A nanobody against an archaeal pilus assembly protein

A tryptophan, the largest of the amino acids, sits in a loop at the site we are looking at today. Our target is a pilus assembly protein from Archaea, possibly a single domain of it, and the binder is a nanobody of 119 residues. Every structure and every judgment about binding here comes from prediction, and none from experiment.

The target's sequence is MYADTDFFLALLKKNDWLKRNAERIYKNYKNEMWTSGLTLNELILISYREGNDPIEIVEKASRLIEIREPIIGTEGYLSACYLMKKYDMTPFDALHAVYCGKDAIISSDKKYDEIGLKRIKLEEK

The nanobody starts as EVQLVESGGGLVQPGGSLRLSCAASGFTFRGYYMSWVRQAPGKGLEWVSYISGRGSTTNYADSVKGRFTISRDNSKNTLYLQMNSLRAEDTASYYCARNFLKPRVIDVWGQGTLVTVSS

The two are predicted to dock like this:
Amino acid sequence: MYADTDFFLALLKKNDWLKRNAERIYKNYKNEMWTSGLTLNELILISYREGNDPIEIVEKASRLIEIREPIIGTEGYLSACYLMKKYDMTPFDALHAVYCGKDAIISSDKKYDEIGLKRIKLEEK
Amino acid sequence: EVQLVESGGGLVQPGGSLRLSCAASGFTFRGYYMSWVRQAPGKGLEWVSYISGRGSTTNYADSVKGRFTISRDNSKNTLYLQMNSLRAEDTASYYCARNFLKPRVIDVWGQGTLVTVSS
């Protein structure tokens, strides 16, 4: 199952209100989880914006969950653009959907339900 | 300067309604997800709702679903929260918030507006 950046923020930020849900999901599914370098790119950008140490955050994320680097090619980027136009998705959310492929996605973003992905609901419980 | 300014809070009886507004300035409003977050007295922050940049996607905490409606008017750079069927447990300071990349990452906060639901 694919974890997007939302899962890592819930798990790693000090006072995130979904932190307990993220910890429960991680405990139950950590050996079945993966993410992509796109998540690392987002974590770097968020760290830059917040003035946090990006090295620390990237190291923590890479130790927690398997990083895979699927090659999506130009067609994958065009698919992401289609998702953005049709579903009002942000660029990174659309790219996560393409990288996720046929896997379930772990996220609190209900937009993934609307586009037909199977979602492990981070916001529930 | 990026600013979010809430208004519309006040004292209301249980079962009543209020509409909160948030005036946004200093950024391209339609390009951002926006959120409402509340804090009851002596309690932590509770996410209430978010809305996508064009308003096509909305999401609500279970505690407010069916009673609250988030909306936005991108021509006026204004975010709204319509609160109906108010209960005592809805008493809180309500913050307008700008999301960054993800609905749960907030990079700009408003000052808050107080809603008190009391007989």
């Amino acid at each position: 199952m694919y974890a997007d950046t939302d899962f890592f923020l819930a798990l790693l930020k000090k006072n995130d209100w979904l932190k307990r849900n993220a910890e429960r999901i991680y405990k139950n599914y950590k050996n079945e989880m993966w993410t992509s370098g796109l998540t690392l790119n987002e974590l770097i950008l968020i760290s830059y914006r917040e003035g946090n140490d990006p090295i620390e955050i990237v190291e923590k994320a890479s130790r927690l969950i398997e990083i895979r680097e699927p090659i999506i090619g130009t067609e994958g980027y065009l698919s992401a653009c289609y998702l953005m136009k049709k579903y009002d998705m942000t660029p990174f959310d659309a790219l996560h959907a393409v990288y996720c492929g046929k896997d379930a996605i772990i996220s609190s973003d209900k937009k993934y339900d609307e586009i037909g992905l199977k979602r492990i609901k981070l916001e529930e419980k | 300067e990026v600013q979010l300014v809430e208004s519309g809070g006040g004292l209301v009886q249980p079962g009543g309604s209020l509409r909160l507004s948030c005036a946004a300035s200093g950024f391209t409003f339609r390009g951002y997800y926006m959120s409402w977050v509340r804090q009851a007295p002596g309690k932590g922050l509770e996410w209430v709702s978010y809305i996508s940049g064009r308003g096509s996607t909305t999401n609500y905490a279970d505690s407010v679903k069916g009673r609250f409606t988030i909306s936005r008017d991108n021509s006026k750079n204004t975010l709204y929260l319509q609160m109906n069927s108010l209960r005592a447990e809805d008493t809180a300071s309500y913050y307008c918030a700008r999301n960054f990349l993800k609905p749960r990452v907030i990079d700009v906060w408003g000052q808050g507006t107080l809603v008190t639901v009391s007989s």

We number straight along each chain, without an antibody numbering scheme. Substitutions are always in the nanobody, and each design is built on the running best and compared with it. At the outset that is the starting sequence, which the prediction cannot place on the target with confidence.

We begin with T57->Q in CDR2 and R104->H in CDR3, and predicted affinity is lower. Neither this design nor its parent has a trustworthy position on the target, so we have no contacts to explain the drop and cannot divide it between the substitutions. We keep the starting sequence.

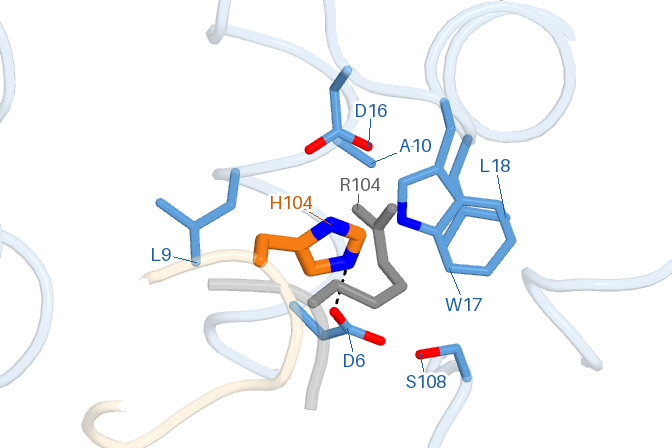
R104->H, with the old side chain in gray, the new one in orange, and target residues including D6, D16, W17 and L18 in blue. Throughout, dashed lines are the polar contacts of just the one model drawn; the text goes by what most predictions agree on, which may be fewer bonds.

With N59->L in CDR2, predicted affinity is about the same. A polar amide becomes a hydrocarbon of similar size, but the placement stays uncertain, so we learn little about this position's surroundings. The running best stays as it is.

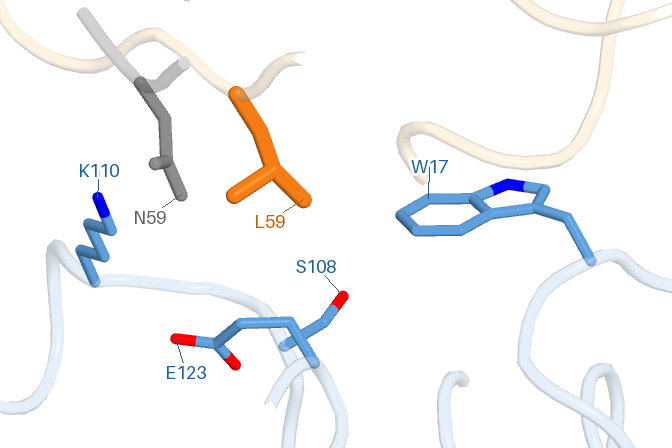
N59->L, shown with the target's W17, S108, K110 and E123.

G53->L, also in CDR2, is computed to be favorable. The nanobody now has a credible pose, with the leucine resting against T90 in a target loop. Glycine has no side chain and leaves the backbone very flexible, so leucine may both add contact and steady CDR2. This becomes the running best.

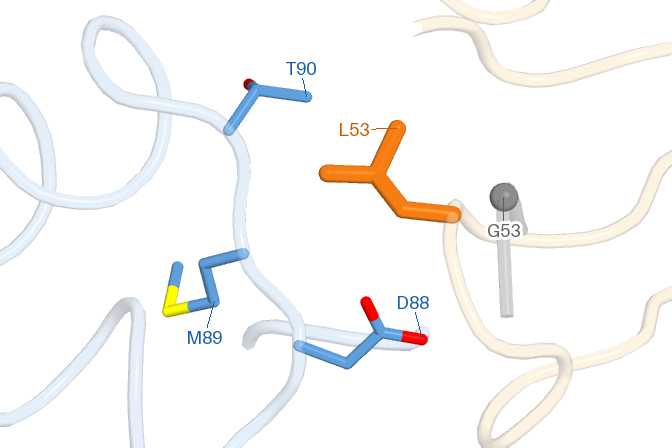
G53->L beside target residues D88, M89 and T90.

Now we combine S52->H in CDR2 with R104->Y in CDR3, and predicted affinity is much higher. The serine's hydrogen bond to the target's D88 gives way to a histidine that bonds to D109 and leans on K111. The arginine formed salt bridges with the target's D6 and D16. The tyrosine gives these up, stays against W17 and L18, and extends to S108 and E123.

Elsewhere, the nanobody's Y33 gains hydrogen bonds to the target's D93 and D109, and framework V37 meets W17. The nanobody's K65 also no longer sits near the like charge of the target's K110. The interface seems to settle as a whole, and this design alone cannot say which substitution is responsible. We carry both forward.

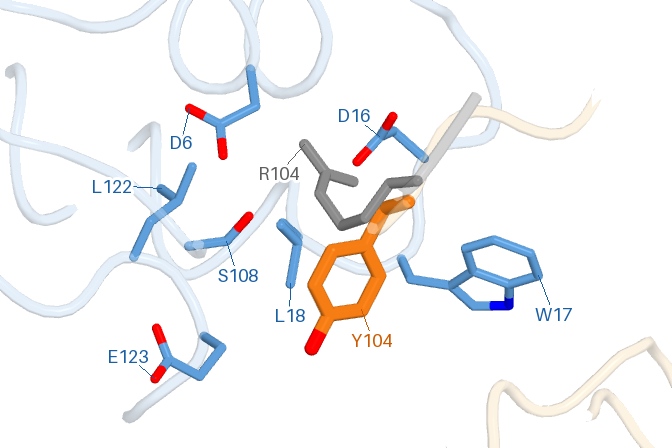
R104->Y among target residues D6, D16, W17, L18, S108 and E123.

Taken alone, T57->Q gives lower predicted affinity. The threonine lies against the target's K110, K111 and E114, hydrogen bonding to the latter two. Glutamine keeps the bond to E114 but loses the one to K111, suggesting that a short polar side chain fits this charged helix better. Threonine stays.

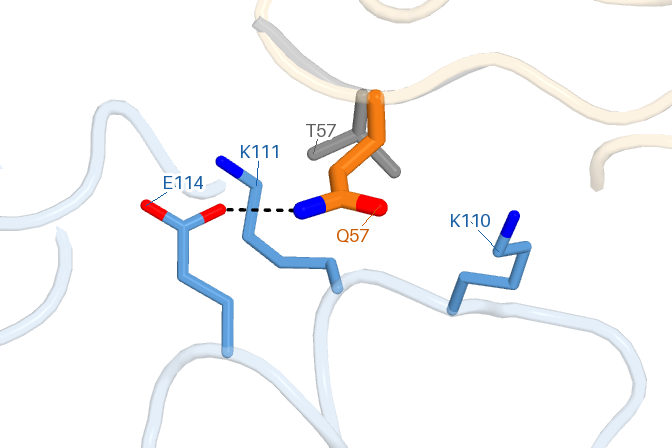
T57->Q next to the target's K110, K111 and E114.

In CDR3, K102->R is computed to be unfavorable. The lysine sits in an acidic cluster, forming salt bridges with the target's D4, E42 and D93. Arginine keeps these and adds D6, while the nanobody's V105 loses contact with the target's I46. Perhaps the bulkier head group displaces the loop; at any rate, an extra salt bridge does not guarantee a better design. We keep lysine.

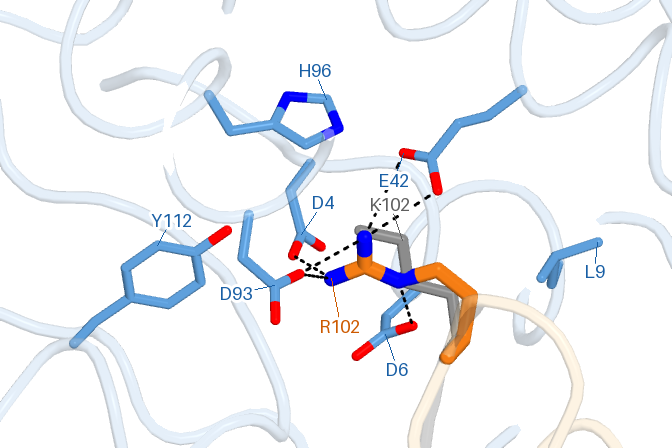
K102->R with target residues D4, D6, E42, D93 and H96.

Next door, L101->V lowers predicted affinity. Leucine reaches the target's E42, L45, I46 and F92, a largely hydrophobic patch on its helices. Valine retains only I46, and the nanobody's V105 comes away from that same residue. Although framework W109 gains contact with the target's W17, valine appears too short for the patch, and leucine remains.

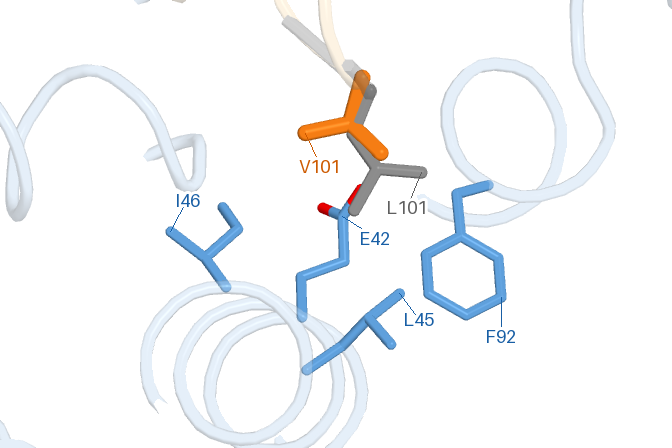
L101->V and the target's E42, L45, I46 and F92.

Predicted affinity is lower with Y104->H. Histidine still lies against the target's W17 and L18 and picks up D6, but it no longer reaches S108 or E123. The framework also loosens around W17, losing the contact from V37 and a backbone hydrogen bond from the nanobody's L45. The larger tyrosine ring probably seats this region better, and we retain it.

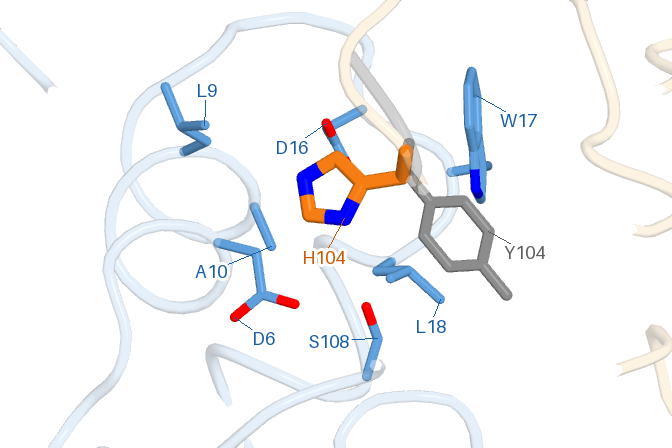
Y104->H near target residues D6, W17, L18 and S108.

Pairing Y50->T in CDR2 with F100->G in CDR3 is computed to be strongly unfavorable, and the pose becomes unreliable. The tyrosine was hydrogen bonded to the target's backbone at S108 and K110, while the phenylalanine covered the target's L45, I46 and R49. Threonine is probably too short for those bonds, and glycine has nothing to cover the patch with. Either loss could explain the result, and neither substitution is kept.

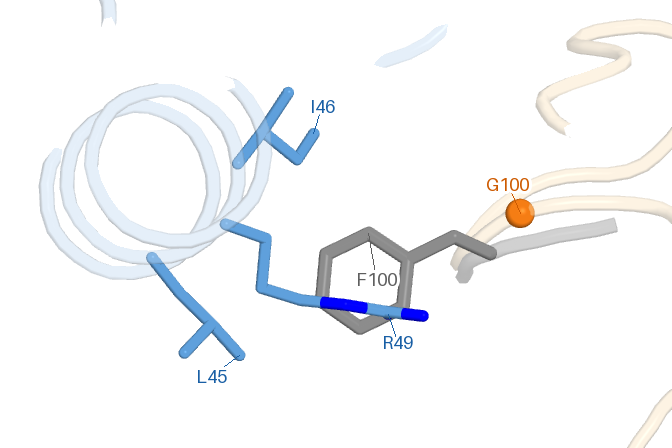
F100->G opposite the target's L45, I46 and R49.

For V105->P in CDR3, predicted affinity is far lower. Valine was in contact with the target's I46, and with proline the nanobody can no longer be placed reliably. Proline restricts the backbone and removes its amide hydrogen, so the damage may come from a changed loop shape as much as from the lost contact. Valine stays.

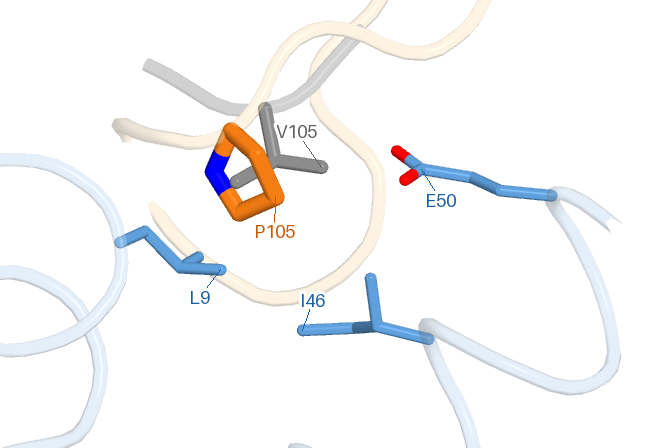
V105->P with target residues L9, I46 and E50.

Back at position 101, L101->Y is computed to be highly unfavorable. Tyrosine leaves the patch formed by the target's E42, L45, I46 and F92 and only grazes D93, and the nanobody's V105 again loses I46. Together with the valine result, this suggests a space that suits leucine's size and shape, with valine underfilling it and tyrosine unable to enter. The running best is unchanged.

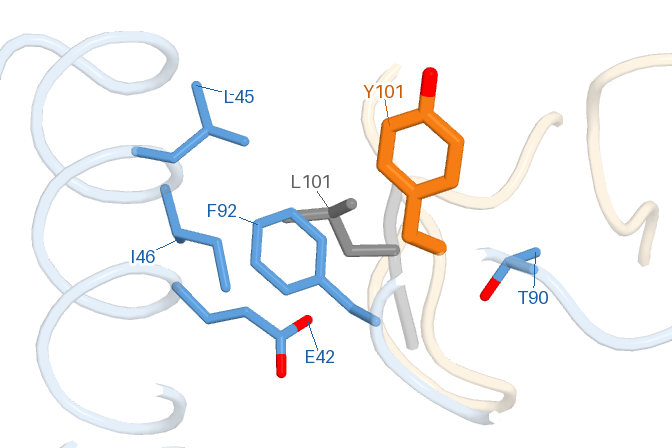
L101->Y alongside the target's E42, L45, I46, T90 and F92.

With K102->E, predicted affinity falls a long way. The substitution puts a negative charge where lysine paired with the target's D4, E42 and D93, and no dependable pose remains. Repulsion is the likely cause. Since arginine also fares worse than lysine, both charge and shape seem to matter here, and lysine is retained.

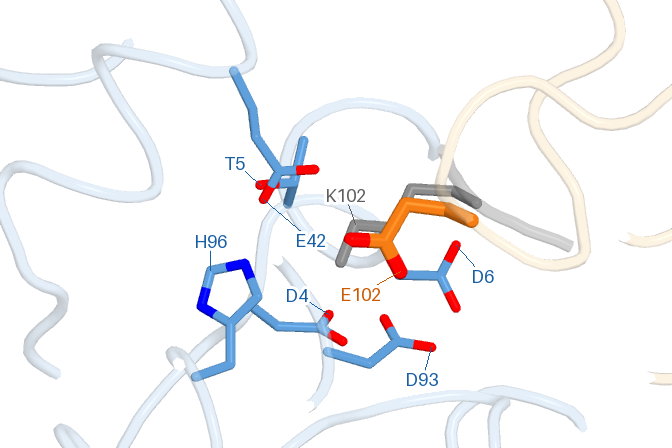
K102->E amid target residues D4, D6, E42 and D93.

Returning to CDR2, L53->V gives higher predicted affinity. Leucine rested on the target's T90, whereas valine only brushes D88 and T90. The hydrogen bonds from the nanobody's Y33 to D93 and from its T57 to K111 also disappear, so the contacts do not explain the gain. Both leucine and valine restrain the backbone more than glycine, and valine may simply suit the loop better. This is our new running best.

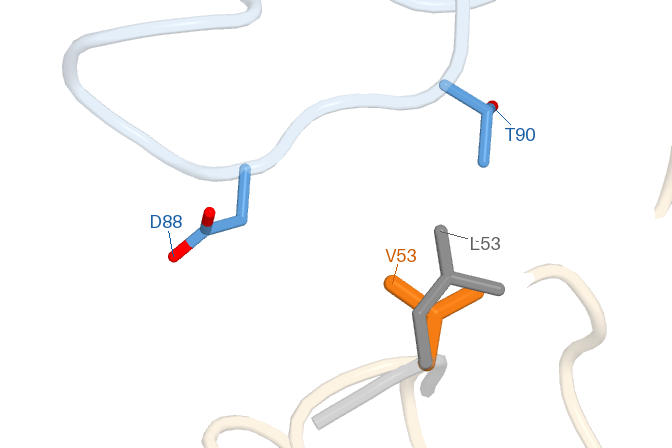
L53->V beside the target's D88 and T90.

Together, R54->G and S56->Y in CDR2 are computed to be unfavorable. The arginine's salt bridge with the target's D88 goes, as does the serine's hydrogen bond to K111, and the tyrosine makes only glancing contact with E114. The nanobody's H52, which in the running best now bonds to the backbone of D88, lets go too. The hydrogen bonds lost with L53->V return but apparently do not compensate. We cannot apportion the loss, and we keep neither substitution.

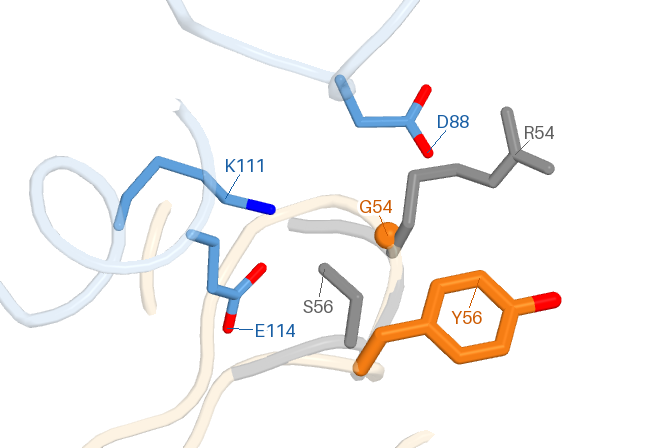
R54->G and S56->Y with target residues D88, K111 and E114.

On its own, R54->Y lowers predicted affinity. Tyrosine still lies against the target's D88 but cannot form a salt bridge with it, and the nanobody's Y33 regaining its bond to D93 is not enough. This points to the positive charge as the useful feature, in keeping with the glycine design. Arginine stays.

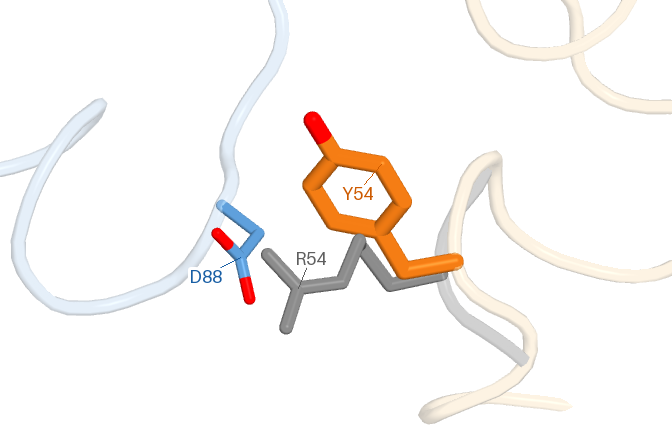
R54->Y next to the target's D88.

Predicted affinity is much lower for N59->F. Asparagine lies against the target's K110 and hydrogen bonds to E123. Phenylalanine touches both but cannot make that bond, and the backbone of the nanobody's L45 loses its bond to the target's W17. A bulky nonpolar ring seems ill suited to these charged neighbors. Leucine made little difference here earlier, but that was before there was a settled interface to disturb. We keep asparagine.

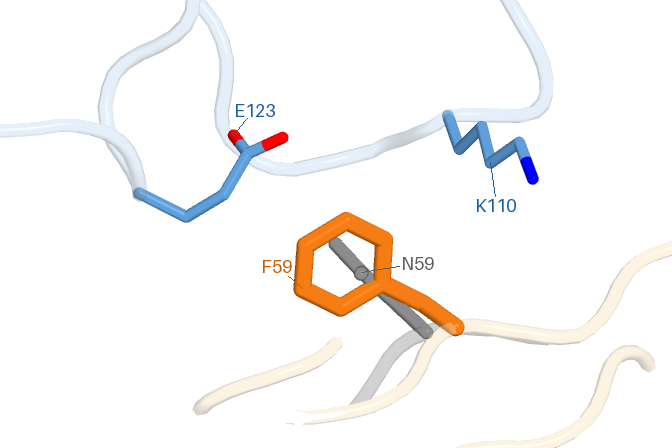
N59->F with the target's K110 and E123.

Y104->R, which restores the original residue, is computed to be strongly unfavorable. Arginine recovers its salt bridges with the target's D6 and D16 and still touches W17 and L18, but it gives up S108 and E123. As with histidine, the nanobody's V37 and L45 lose their hold on W17. This design isolates position 104, so we can say that tyrosine matters in its own right, probably by helping the framework sit against that tryptophan. It stays.

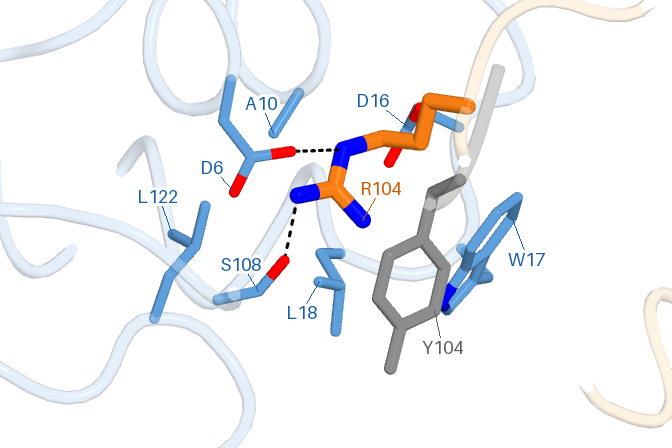
Y104->R among target residues D6, A10, D16, W17, L18 and S108.

With Y50->Q and T57->I together in CDR2, predicted affinity is far lower, and the placement becomes uncertain. Gone are the tyrosine that bonded to the target's backbone at S108 and K110 and the threonine hydroxyl that bonded to E114. Both designs that replace Y50 lose their pose, which hints at its importance, but each carries a second substitution. Neither change is carried forward.

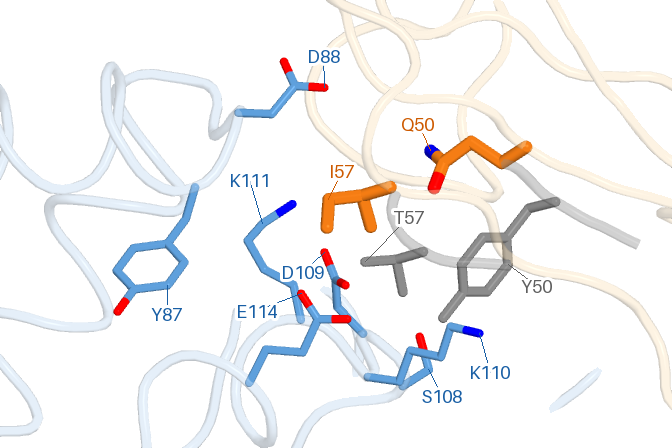
Y50->Q and T57->I with target residues including S108, D109, K110, K111 and E114.

The best design overall is therefore the one reached with L53->V, which differs from the start by S52->H, G53->V and R104->Y. Its predicted affinity is much higher than the starting nanobody's, and its modelled interface is moderately confident.

Its sequence is EVQLVESGGGLVQPGGSLRLSCAASGFTFRGYYMSWVRQAPGKGLEWVSYIHVRGSTTNYADSVKGRFTISRDNSKNTLYLQMNSLRAEDTASYYCARNFLKPYVIDVWGQGTLVTVSS

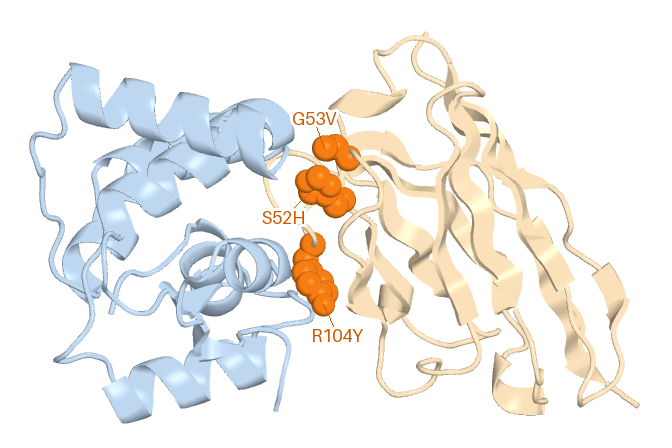
The whole complex, with the target in pale blue, the nanobody in pale orange, and the side chains that differ from the start as orange spheres.

So what does this target want? The predictions favor a binder that surrounds its W17, here with Y104 and I106 from CDR3 and V37, L45 and W47 from the framework. At binder position 104 they prefer tyrosine to histidine or arginine. They favor hydrophobic cover for the target's L45, I46 and F92, supplied by the binder's F100, L101 and V105, with leucine the best fit tried at 101. For the target's acidic D4, E42 and D93, they favor lysine at binder position 102.

In CDR2, the predictions favor a small branched residue at 53, arginine at 54 facing the target's D88, and compact polar side chains at 57 and 59 for the target's E114 and E123. The binder's Y50 and H52, which bond to the target's backbone, look worth keeping, though neither is tested alone. What the predictions discourage is a negative charge at 102, proline at 105, bulky rings at 59 or 101, and trading a well-fitting side chain for another just because it adds a salt bridge.